Scientist: This site on the alkaline proteinase inhibitor of Yersinia ruckeri mixes greasy side chains with exposed backbone and acidic groups. A binder has to cover the greasy parts without leaving polar atoms stranded. Ours is an antibody Fv, numbered sequentially along each chain.

The target is: SSLVLPKVGDLSGQWQLQLNVSGAKICDIELKNTPITPDLIWHASGDTDCLSQLLGSAPQGWRPTPDGIMLTDETGSAVAFFERAQNGYENTLPDDAGVIVLRRVQE

The starting binder is: VH: QVQLVQSGAEVKKPGASVKVSCKAFGYTSTFVLIHWVRQAPGQGLEWVGWIYIANGNTNYAQKFQGRVTMTRDTSISTAYMELSRLRSDDTAVYYCARSHLLSRVIEIWGQGTMVTVSS VL: DIQMTQSPSSVSASVGDRVTIACRASESVRSYLNWYQQRPGKAPQLLIYAVSILQSGVPSRFSGSGSGTDFTLTINSLQPEDFATYYCQQSYSKSYTFGGGTKLEIK

Computed backbone of the complex, before any changes:
């Protein structure tokens, strides 16, 4: 069956990325409601150095998917996919290297 | 943009080895997997394995375990696949292809290298 | 390894037709399902990733749907350039696998 895409407004806001190991650095990222390409890609911005170390490059865009959030470059090319999980969104690394967690910033 | 350019066609005898190269232009990240995918004449796509460029770790399809070796030379942005103890049914076009580690999406393909194994 | 089964193995259709290609995984691949187009004599090209997301530059007549084990590629209003072989591919496991392909022939 087909899944309904989450609305951009429901996912936009302030988020954090962290490898789920003791002492790992927390990277701030904002998923913006401002489109790069209408109905396809929205702006993302954050701590460029932190994000580059964690993800291999600093994403400049994002989009919702049926089961998660895709972080992208400015052209929409995929950088990292985060699948919905109990405590936000996760990217499970190979070879037991851990899980990168994408989580909302709590007020 | 990122482009993958492969070495030229090879003709080999059964029992020999072949080493195919895949040179990348326009790399923007070290979080890159280079995949090798082959296609025998008239047949579908068959995944051979990948190499993680940052550290050289590999993952091979079980069918090729023990016969394939994937390496890379980051100083010249080149990945290699060596297939040993060649048989006639190894005749195929061998593609290299690139994905980001964290997206798991193969986005870019090389032009392919024809490897012919005949006696 | 996760087995990927495509049906039909070939289909013959006219320009303007709607064509549907099915892909079934032997176990859940969640949303890690991609589609590739391969024209005769050419390397494959990414068409759709994460089940339903069109790669940049892919015409909107292409769409993907499904989840878990059952996935569909649909081409609305078939064009002459769509003559090609289509492959589904899972990237859920460490060992990627491709479907057997569906050859689309234009009448």
């Amino acid at each position: 069956s087909s899944l309904v895409l989450p609305k951009v407004g429901d996912l936009s806001g302030q988020w954090q990325l962290q490898l789920n190991v003791s002492g790992a650095k927390i990277c701030d990222i904002e998923l913006k409601n401002t489109p790069i390409t209408p109905d396809l890609i929205w702006h993302a911005s954050g701590d460029t150095d932190c994000l580059s170390q964690l993800l291999g490059s600093a994403p400049q865009g994002w989009r919702p998917t049926p089961d998660g959030i895709m972080l992208t470059d400015e052209t929409g090319s995929a950088v990292a996919f985060f699948e919905r999980a109990q405590n936000g969104y996760e990217n499970t690394l190979p070879d037991d290297a851990g899980v990168i967690v994408l989580r909302r910033v709590q007020e | 943009q990122v482009q993958l350019v492969q070495s030229g066609a090879e003709v080999k005898k059964p029992g020999a080895s072949v080493k195919v190269s895949c040179k990348a232009f326009g790399y923007t990240s070290t979080f890159v997997l280079i995949h090798w995918v082959r296609q025998a004449p008239g047949q579908g796509l068959e995944w051979v394995g990948w190499i993680y460029i940052a550290n050289g770790n590999t993952n091979y399809a079980q069918k090729f375990q023990g016969r394939v070796t994937m390496t890379r030379d980051t100083s010249i942005s080149t990945a290699y696949m060596e297939l040993s103890r060649l048989r006639s049914d190894d005749t195929a076009v061998y593609y290299c292809a690139r994905s980001h580690l964290l997206s798991r999406v193969i986005e870019i393909w090389g032009q392919g290298t024809m490897v012919t194994v005949s006696s | 390894d996760i087995q990927m089964t495509q049906s039909p193995s070939s289909v013959s259709a006219s320009v303007g037709d709607r064509v549907t290609i099915a892909c079934r995984a032997s176990e859940s691949v969640r949303s890690y399902l991609n589609w590739y187009q391969q024209r005769p004599g050419k390397a494959p090209q990414l068409l759709i990733y994460a089940v339903s997301i069109l790669q940049s530059g892919v015409p909107s007549r292409f769409s993907g749907s499904g989840s878990g084990t059952d996935f569909t590629l649909t081409i609305n209003s078939l064009q002459p350039e769509d003559f090609a072989t289509y492959y589904c591919q899972q990237s859920y496991s460490k060992s990627y696998t491709f479907g057997g392909g569906t050859k689309l022939e234009i009448k």

Colleague: All the structures and binding effects we discuss are computed, not measured in a laboratory. The starting binder is our first baseline, and each design is built on and compared with the best so far.

Scientist: Can you tell me whether heavy-chain p.Phe31Lys improves affinity?

Colleague: No, predicted affinity is about steady. Lysine lies against target Leu54, Leu55 and Gly56 as phenylalanine does, so its hydrocarbon stem can apparently stand in for the ring.

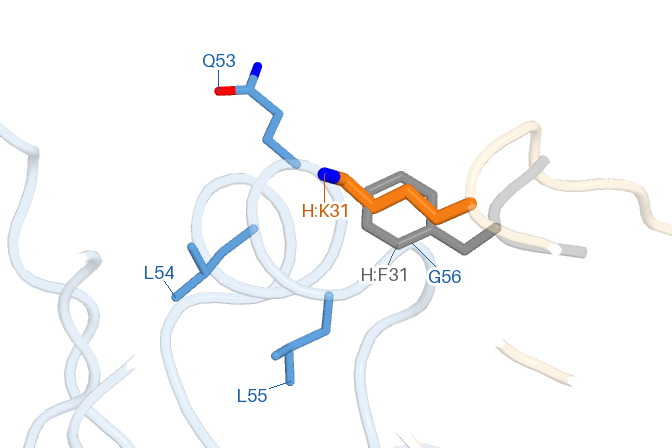
Heavy-chain p.Phe31Lys, with the old side chain gray, the new one orange and target Gln53 to Gly56 blue. The close-ups each come from a single predicted structure, whose polar contacts are dashed; only those that persist from model to model count as bonds in the text.

Scientist: Does heavy-chain p.Leu102Val make a weaker binder?

Colleague: Yes, it is predicted to be weaker. This CDR-H3 leucine nestles among target Leu55, Ala80, Asn91 and Ile100, while its backbone hydrogen-bonds to target Phe81 and Asn91. Valine keeps those bonds but loses Ile100, probably because it is one carbon shorter.

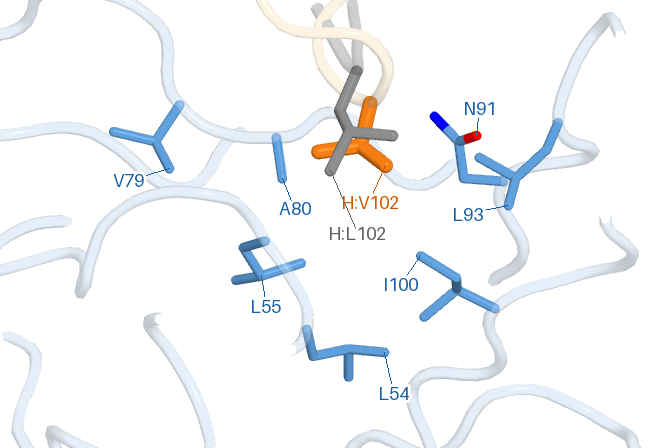
Heavy-chain p.Leu102Val among target Leu55, Ala80, Asn91 and Ile100.

Scientist: Does heavy-chain p.Leu102Gln + light-chain p.Arg30Lys + p.Ser31Asn + p.Tyr32Leu undermine the baseline?

Colleague: Yes, severely, in the prediction. No reliable binding arrangement emerges. The swaps put a polar amide in the leucine's greasy site and alter the light-chain partners of target Asp67, Phe81 and Glu83, so blame cannot be assigned to one.

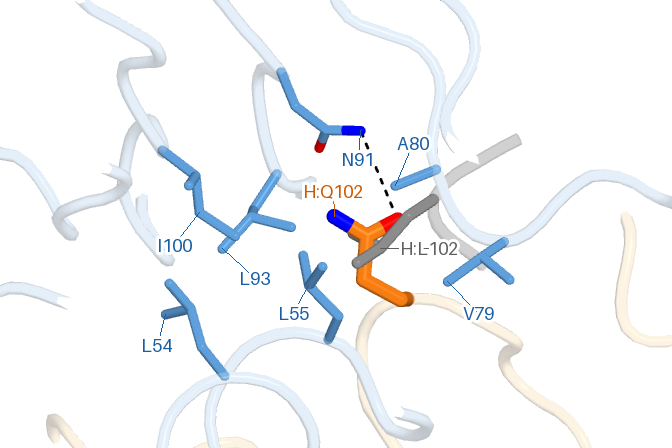
Heavy-chain p.Leu102Gln among target Leu55, Ala80 and Ile100.

Scientist: Would heavy-chain p.Phe31Thr lose grip on the target?

Colleague: No, its modelled grip stays about the same. The small threonine only grazes target Leu55 and Gly56, which suggests that broad coverage here is dispensable.

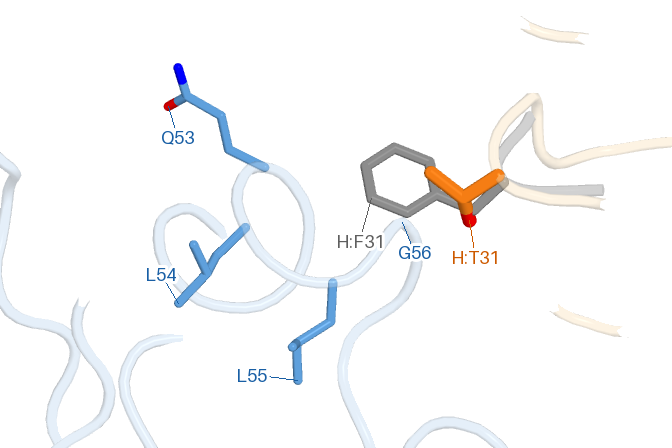
Heavy-chain p.Phe31Thr beside target Leu54, Leu55 and Gly56.

Scientist: Does heavy-chain p.Leu102Thr + p.Ser103Leu + light-chain p.Tyr32Phe + p.Ile53Thr improve affinity?

Colleague: No, predicted affinity drops sharply, and the binder cannot be placed with confidence. Shortening the leucine while enlarging its neighbour beside target Ala78 may spoil the fit of CDR-H3, though the light-chain swaps could also contribute.

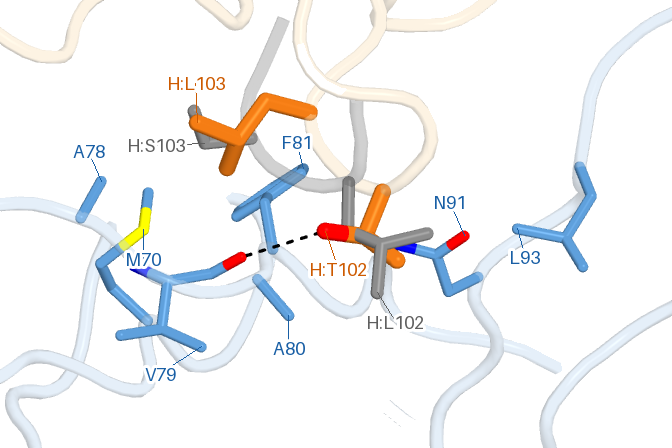
Heavy-chain p.Leu102Thr + p.Ser103Leu near target Ala78 to Phe81.

Scientist: Does heavy-chain p.Phe31Tyr + light-chain p.Arg30Val + p.Ser31Gly + p.Ile53Glu weaken binding?

Colleague: Yes, computed binding is far weaker, with no trustworthy structure to inspect. Valine cannot keep the arginine's salt bridge to target Glu83, and glycine lacks the hydroxyl that serine offers target Asp67. Both are plausible causes, but neither is isolated.

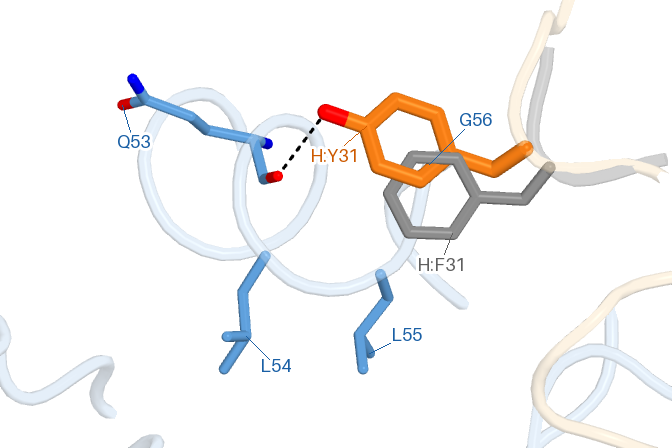
Heavy-chain p.Phe31Tyr beside target Gln53 to Gly56.

Scientist: Does heavy-chain p.Asn57Lys + light-chain p.Leu54Pro undermine what the baseline does well?

Colleague: No, it builds on it, with better predicted binding, and becomes the baseline. Lysine rests against target Asp95, which asparagine hardly reaches, and the opposite charges may help. Proline adds a contact with target Leu40, so either swap could be responsible.

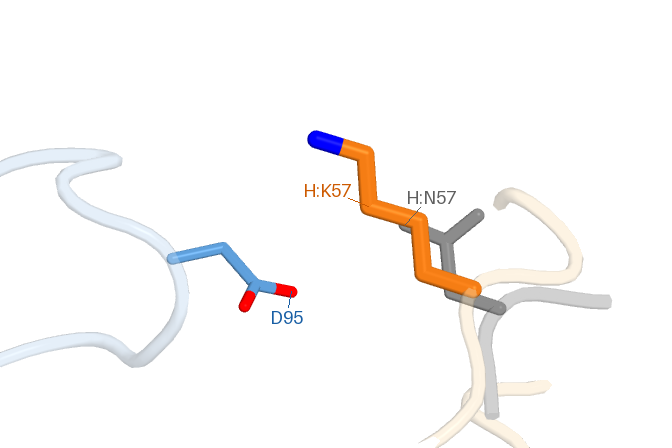
Heavy-chain p.Asn57Lys beside target Asp95.

Scientist: Would heavy-chain p.Ser103Phe + light-chain p.Ser56Lys lose grip?

Colleague: Yes, its grip is expected to loosen. Phenylalanine extends the contact from target Ala78 to Val79 and Ala80, and lysine hydrogen-bonds to target Thr75. However, heavy-chain His100 loses its bonds to the target backbone, so the bulky ring may be shifting the loop.

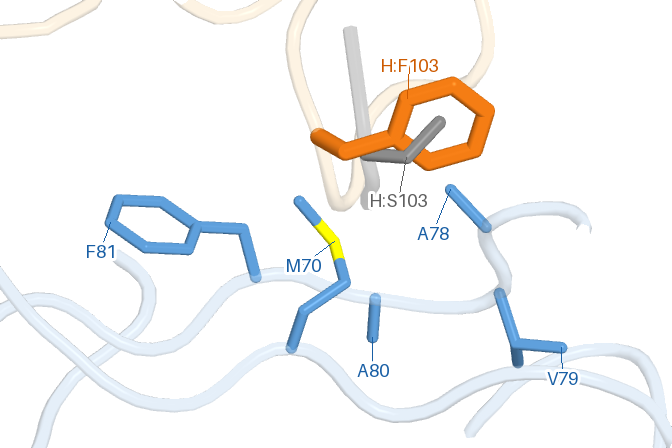
Heavy-chain p.Ser103Phe near target Ala78, Val79 and Ala80.

Scientist: Is affinity improved by heavy-chain p.Ser99Thr + p.His100Leu + light-chain p.Ile53Ala?

Colleague: No, computed affinity holds roughly steady. Heavy-chain position 99 stays off the target, and light-chain Ala53 gives up target Arg63. Heavy-chain Leu100 still meets target Val79 without the histidine's hydrogen bonds, so those seem expendable or offset by new contacts.

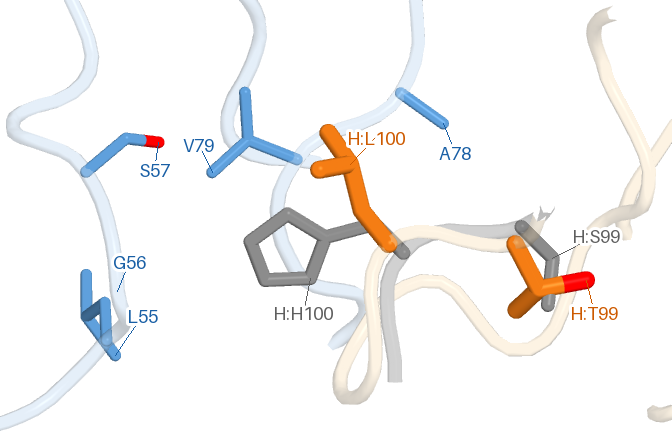
Heavy-chain p.Ser99Thr + p.His100Leu near target Leu55 and Val79.

Scientist: Does heavy-chain p.Trp50Lys make a weaker binder?

Colleague: No, a stronger one by prediction, and it is the new baseline. Neither residue touches the target steadily, so direct contact does not explain it. The effect may be indirect, since heavy-chain Tyr52 now meets target Pro94 and the light chain gains contacts with target Met70 and Phe81.

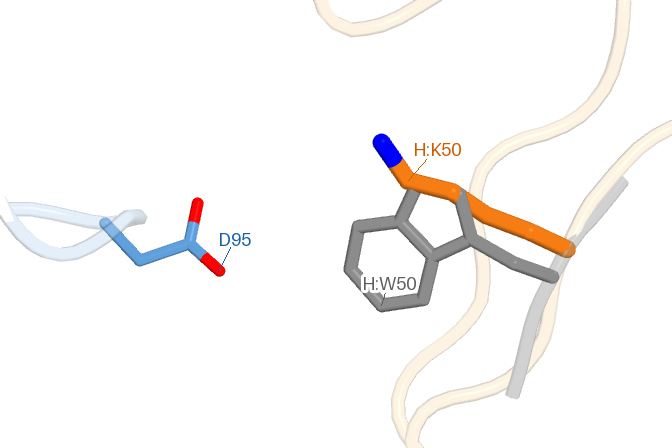
Heavy-chain p.Trp50Lys with target Asp95.

Scientist: Does heavy-chain p.Phe31Lys + light-chain p.Val51Ile + p.Ser52Ile undermine that baseline?

Colleague: No, it keeps pace in the predictions, and the baseline stays. Light-chain Ile52 reaches target Leu5, while light-chain Ile51 finds no steady partner. The lysine keeps target Leu54 and Leu55 but loses Gly56.

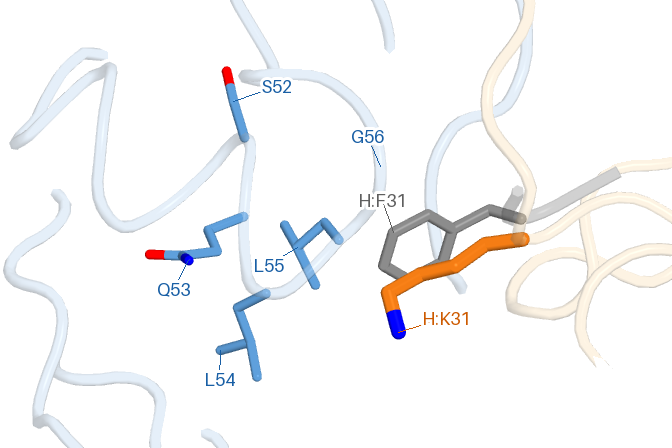
Heavy-chain p.Phe31Lys alongside target Ser52 to Gly56.

Scientist: Would heavy-chain p.Phe31Lys + p.Lys50Trp + p.Leu101Ala lose grip?

Colleague: No, its modelled grip tightens slightly, and all three swaps carry forward. Lysine covers the same target residues as phenylalanine. Alanine retains target Pro94, which the restored tryptophan and heavy-chain Leu33 now also touch. Trimming the leucine may let them approach, although that swap is not tested alone.

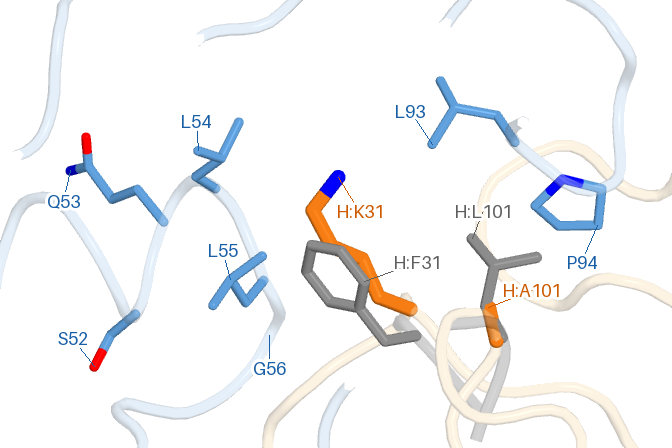
Heavy-chain p.Phe31Lys + p.Leu101Ala with target Leu54, Leu55, Gly56 and Pro94.

Scientist: Does heavy-chain p.Leu33Tyr + p.Asn55Ser + p.Glu107Gln + light-chain p.Ile53Ala improve affinity?

Colleague: No, predicted affinity drops. Serine, glutamine and alanine preserve the contacts with target Asp95, Ala78 and Arg63, respectively. Tyrosine only brushes target Pro94, so a poorer fit than leucine's is one possible cause.

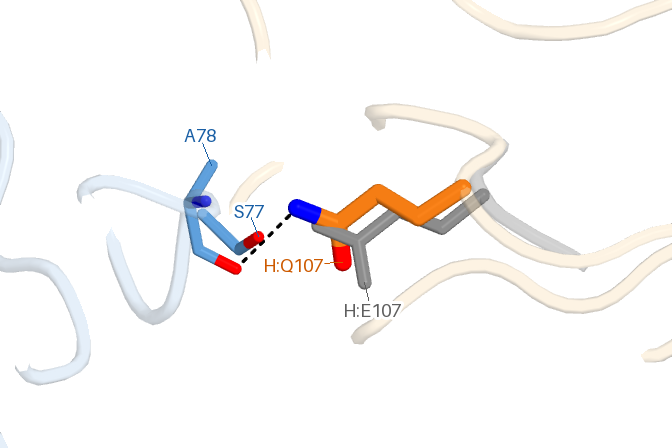
Heavy-chain p.Glu107Gln beside target Ser77 and Ala78.

Scientist: Does heavy-chain p.Leu33Phe + p.Glu107Gln + light-chain p.Pro54Leu weaken binding?

Colleague: Yes, computed binding is weaker. Phenylalanine touches target Pro94, but heavy-chain Trp50 and Ala101 lose it. The hydrogen bond to target Ala78 and the contact with target Leu40 also go. This design and the previous one both pair an aromatic at heavy-chain 33 with glutamine at 107, so either change is suspect.

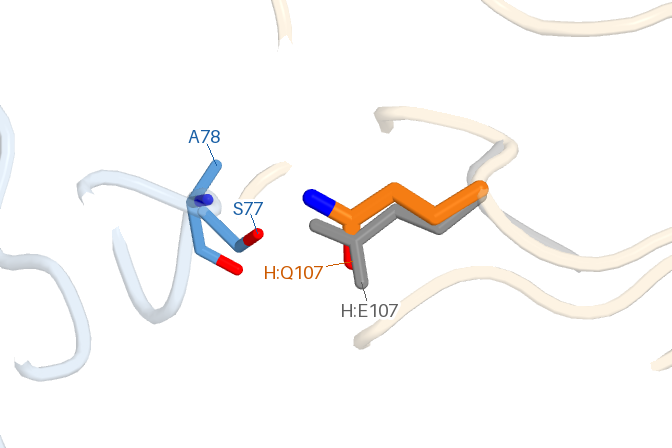
Heavy-chain p.Glu107Gln with target Ser77 and Ala78.

Scientist: Does light-chain p.Ile53Ala alone undermine the baseline?

Colleague: No, it is predicted to keep pace. Alanine still touches target Arg63, so the extra carbons seem to add little here. The baseline keeps its isoleucine.

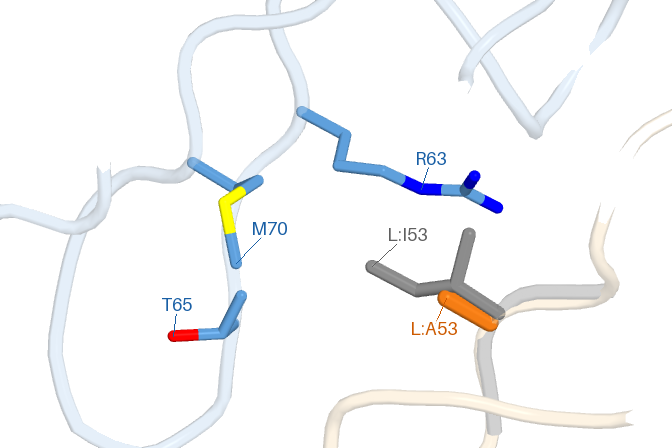
Light-chain p.Ile53Ala near target Arg63, Thr65 and Met70.

Scientist: Would heavy-chain p.Ser29Thr + light-chain p.Val51Ile + p.Ser52Ile + p.Pro54Leu lose grip?

Colleague: No, its predicted grip tightens a little, making it the baseline. Threonine adds a hydrogen bond to the backbone of target Gly56. The isoleucines cover target Leu3, Leu5 and Pro66, where their predecessors make no steady contact. These gains may outweigh losing target Leu40, though the same pair brings no clear benefit in its earlier combination.

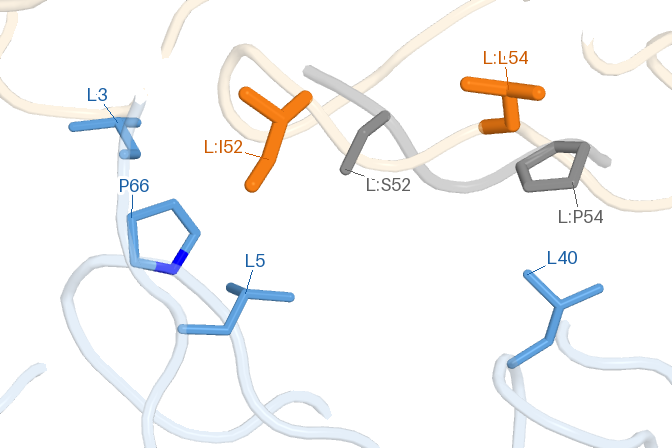
Light-chain p.Ser52Ile + p.Pro54Leu with target Leu3, Leu5, Leu40 and Pro66.

Scientist: Can you tell me whether heavy-chain p.Thr29Leu + light-chain p.Ser31Phe improves affinity?

Colleague: No, modelled affinity is about level. Leucine gives up the bond to target Gly56, and phenylalanine trades a hydrogen bond to target Asp67 for added contact with target Leu3 and Pro66. Gains and losses may cancel.

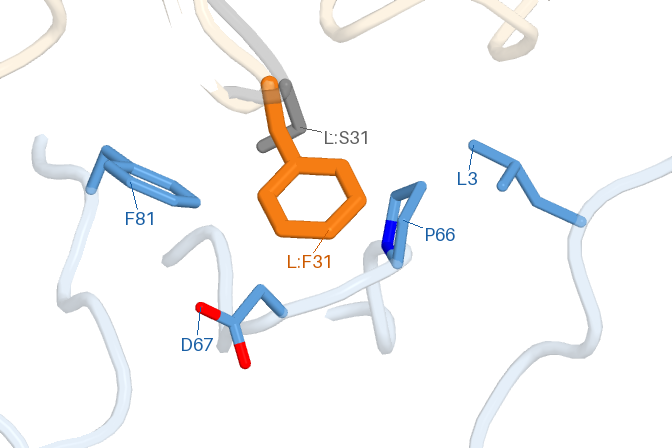
Light-chain p.Ser31Phe among target Leu3, Pro66, Asp67 and Phe81.

Scientist: Does heavy-chain p.Leu102Asn + light-chain p.Lys94His make a weaker binder?

Colleague: Yes, weaker in the prediction. Asparagine keeps the backbone bonds but loses target Leu55, as might be expected of a polar residue at a greasy site. Histidine touches target Pro94 but forfeits the lysine's salt bridge to target Asp96. Either loss could matter.

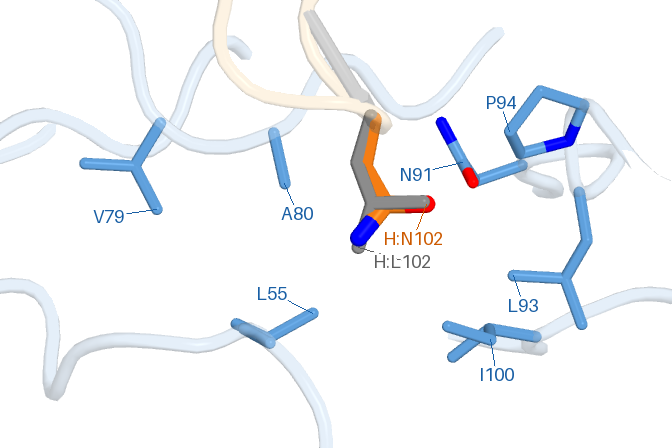
Heavy-chain p.Leu102Asn among target Leu55, Ala80 and Asn91.

Scientist: Does heavy-chain p.Arg104His undermine the baseline?

Colleague: No, it builds on it with a slight predicted gain, and the swap is kept. Arginine skims target Thr92, and histidine skims target Asn91, which explains little. Heavy-chain Leu102 gains target Leu93, so the loop may settle better.

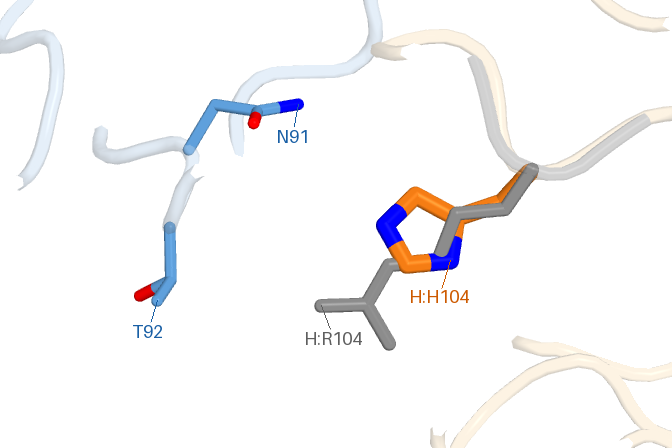
Heavy-chain p.Arg104His near target Asn91 and Thr92.

Scientist: Which design is best overall?

Colleague: That last one, which is predicted to bind far better than the start, with a confidently modelled interface. It carries heavy-chain p.Ser29Thr + p.Phe31Lys + p.Asn57Lys + p.Leu101Ala + p.Arg104His + light-chain p.Val51Ile + p.Ser52Ile.

Its sequence is: VH: QVQLVQSGAEVKKPGASVKVSCKAFGYTTTKVLIHWVRQAPGQGLEWVGWIYIANGKTNYAQKFQGRVTMTRDTSISTAYMELSRLRSDDTAVYYCARSHALSHVIEIWGQGTMVTVSS VL: DIQMTQSPSSVSASVGDRVTIACRASESVRSYLNWYQQRPGKAPQLLIYAIIILQSGVPSRFSGSGSGTDFTLTINSLQPEDFATYYCQQSYSKSYTFGGGTKLEIK

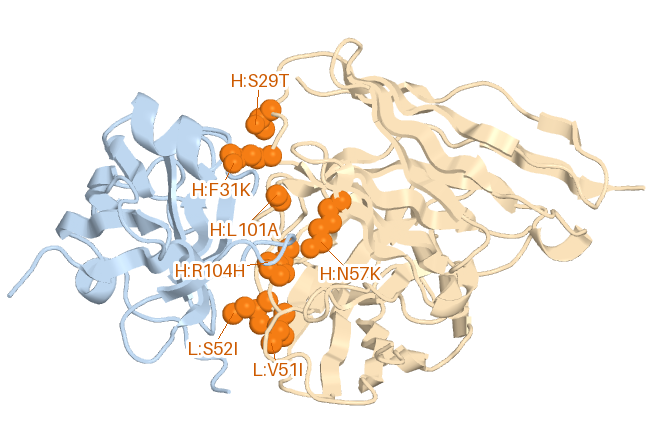
The final complex, with the target pale blue, the binder pale orange and side chains that differ from the start as orange spheres.

Scientist: What does this target want from a binder?

Colleague: The predictions favor leucine at heavy-chain 102, with its side chain among target Leu55, Ala80 and Leu93 and its backbone bonded to target Phe81 and Asn91. They also favor enclosing target Pro94 with heavy-chain Leu33, Trp50 and Tyr52.

Around that centre, the preferred design sets positive side chains against the target's acids: heavy-chain Lys57 at Asp95, light-chain Arg30 at Glu83 and light-chain Lys94 at Asp96. Greasy side chains at light-chain 51 and 52 suit the patch around target Leu3 and Leu5. Heavy-chain 31 accepts varied chemistry, and light-chain 53 tolerates alanine.

The predictions argue against shorter or polar residues at heavy-chain 102. With less certainty, because those swaps come in groups, they also discourage bulk at heavy-chain 103, aromatics at heavy-chain 33 alongside glutamine at 107, and removing the light chain's salt bridges.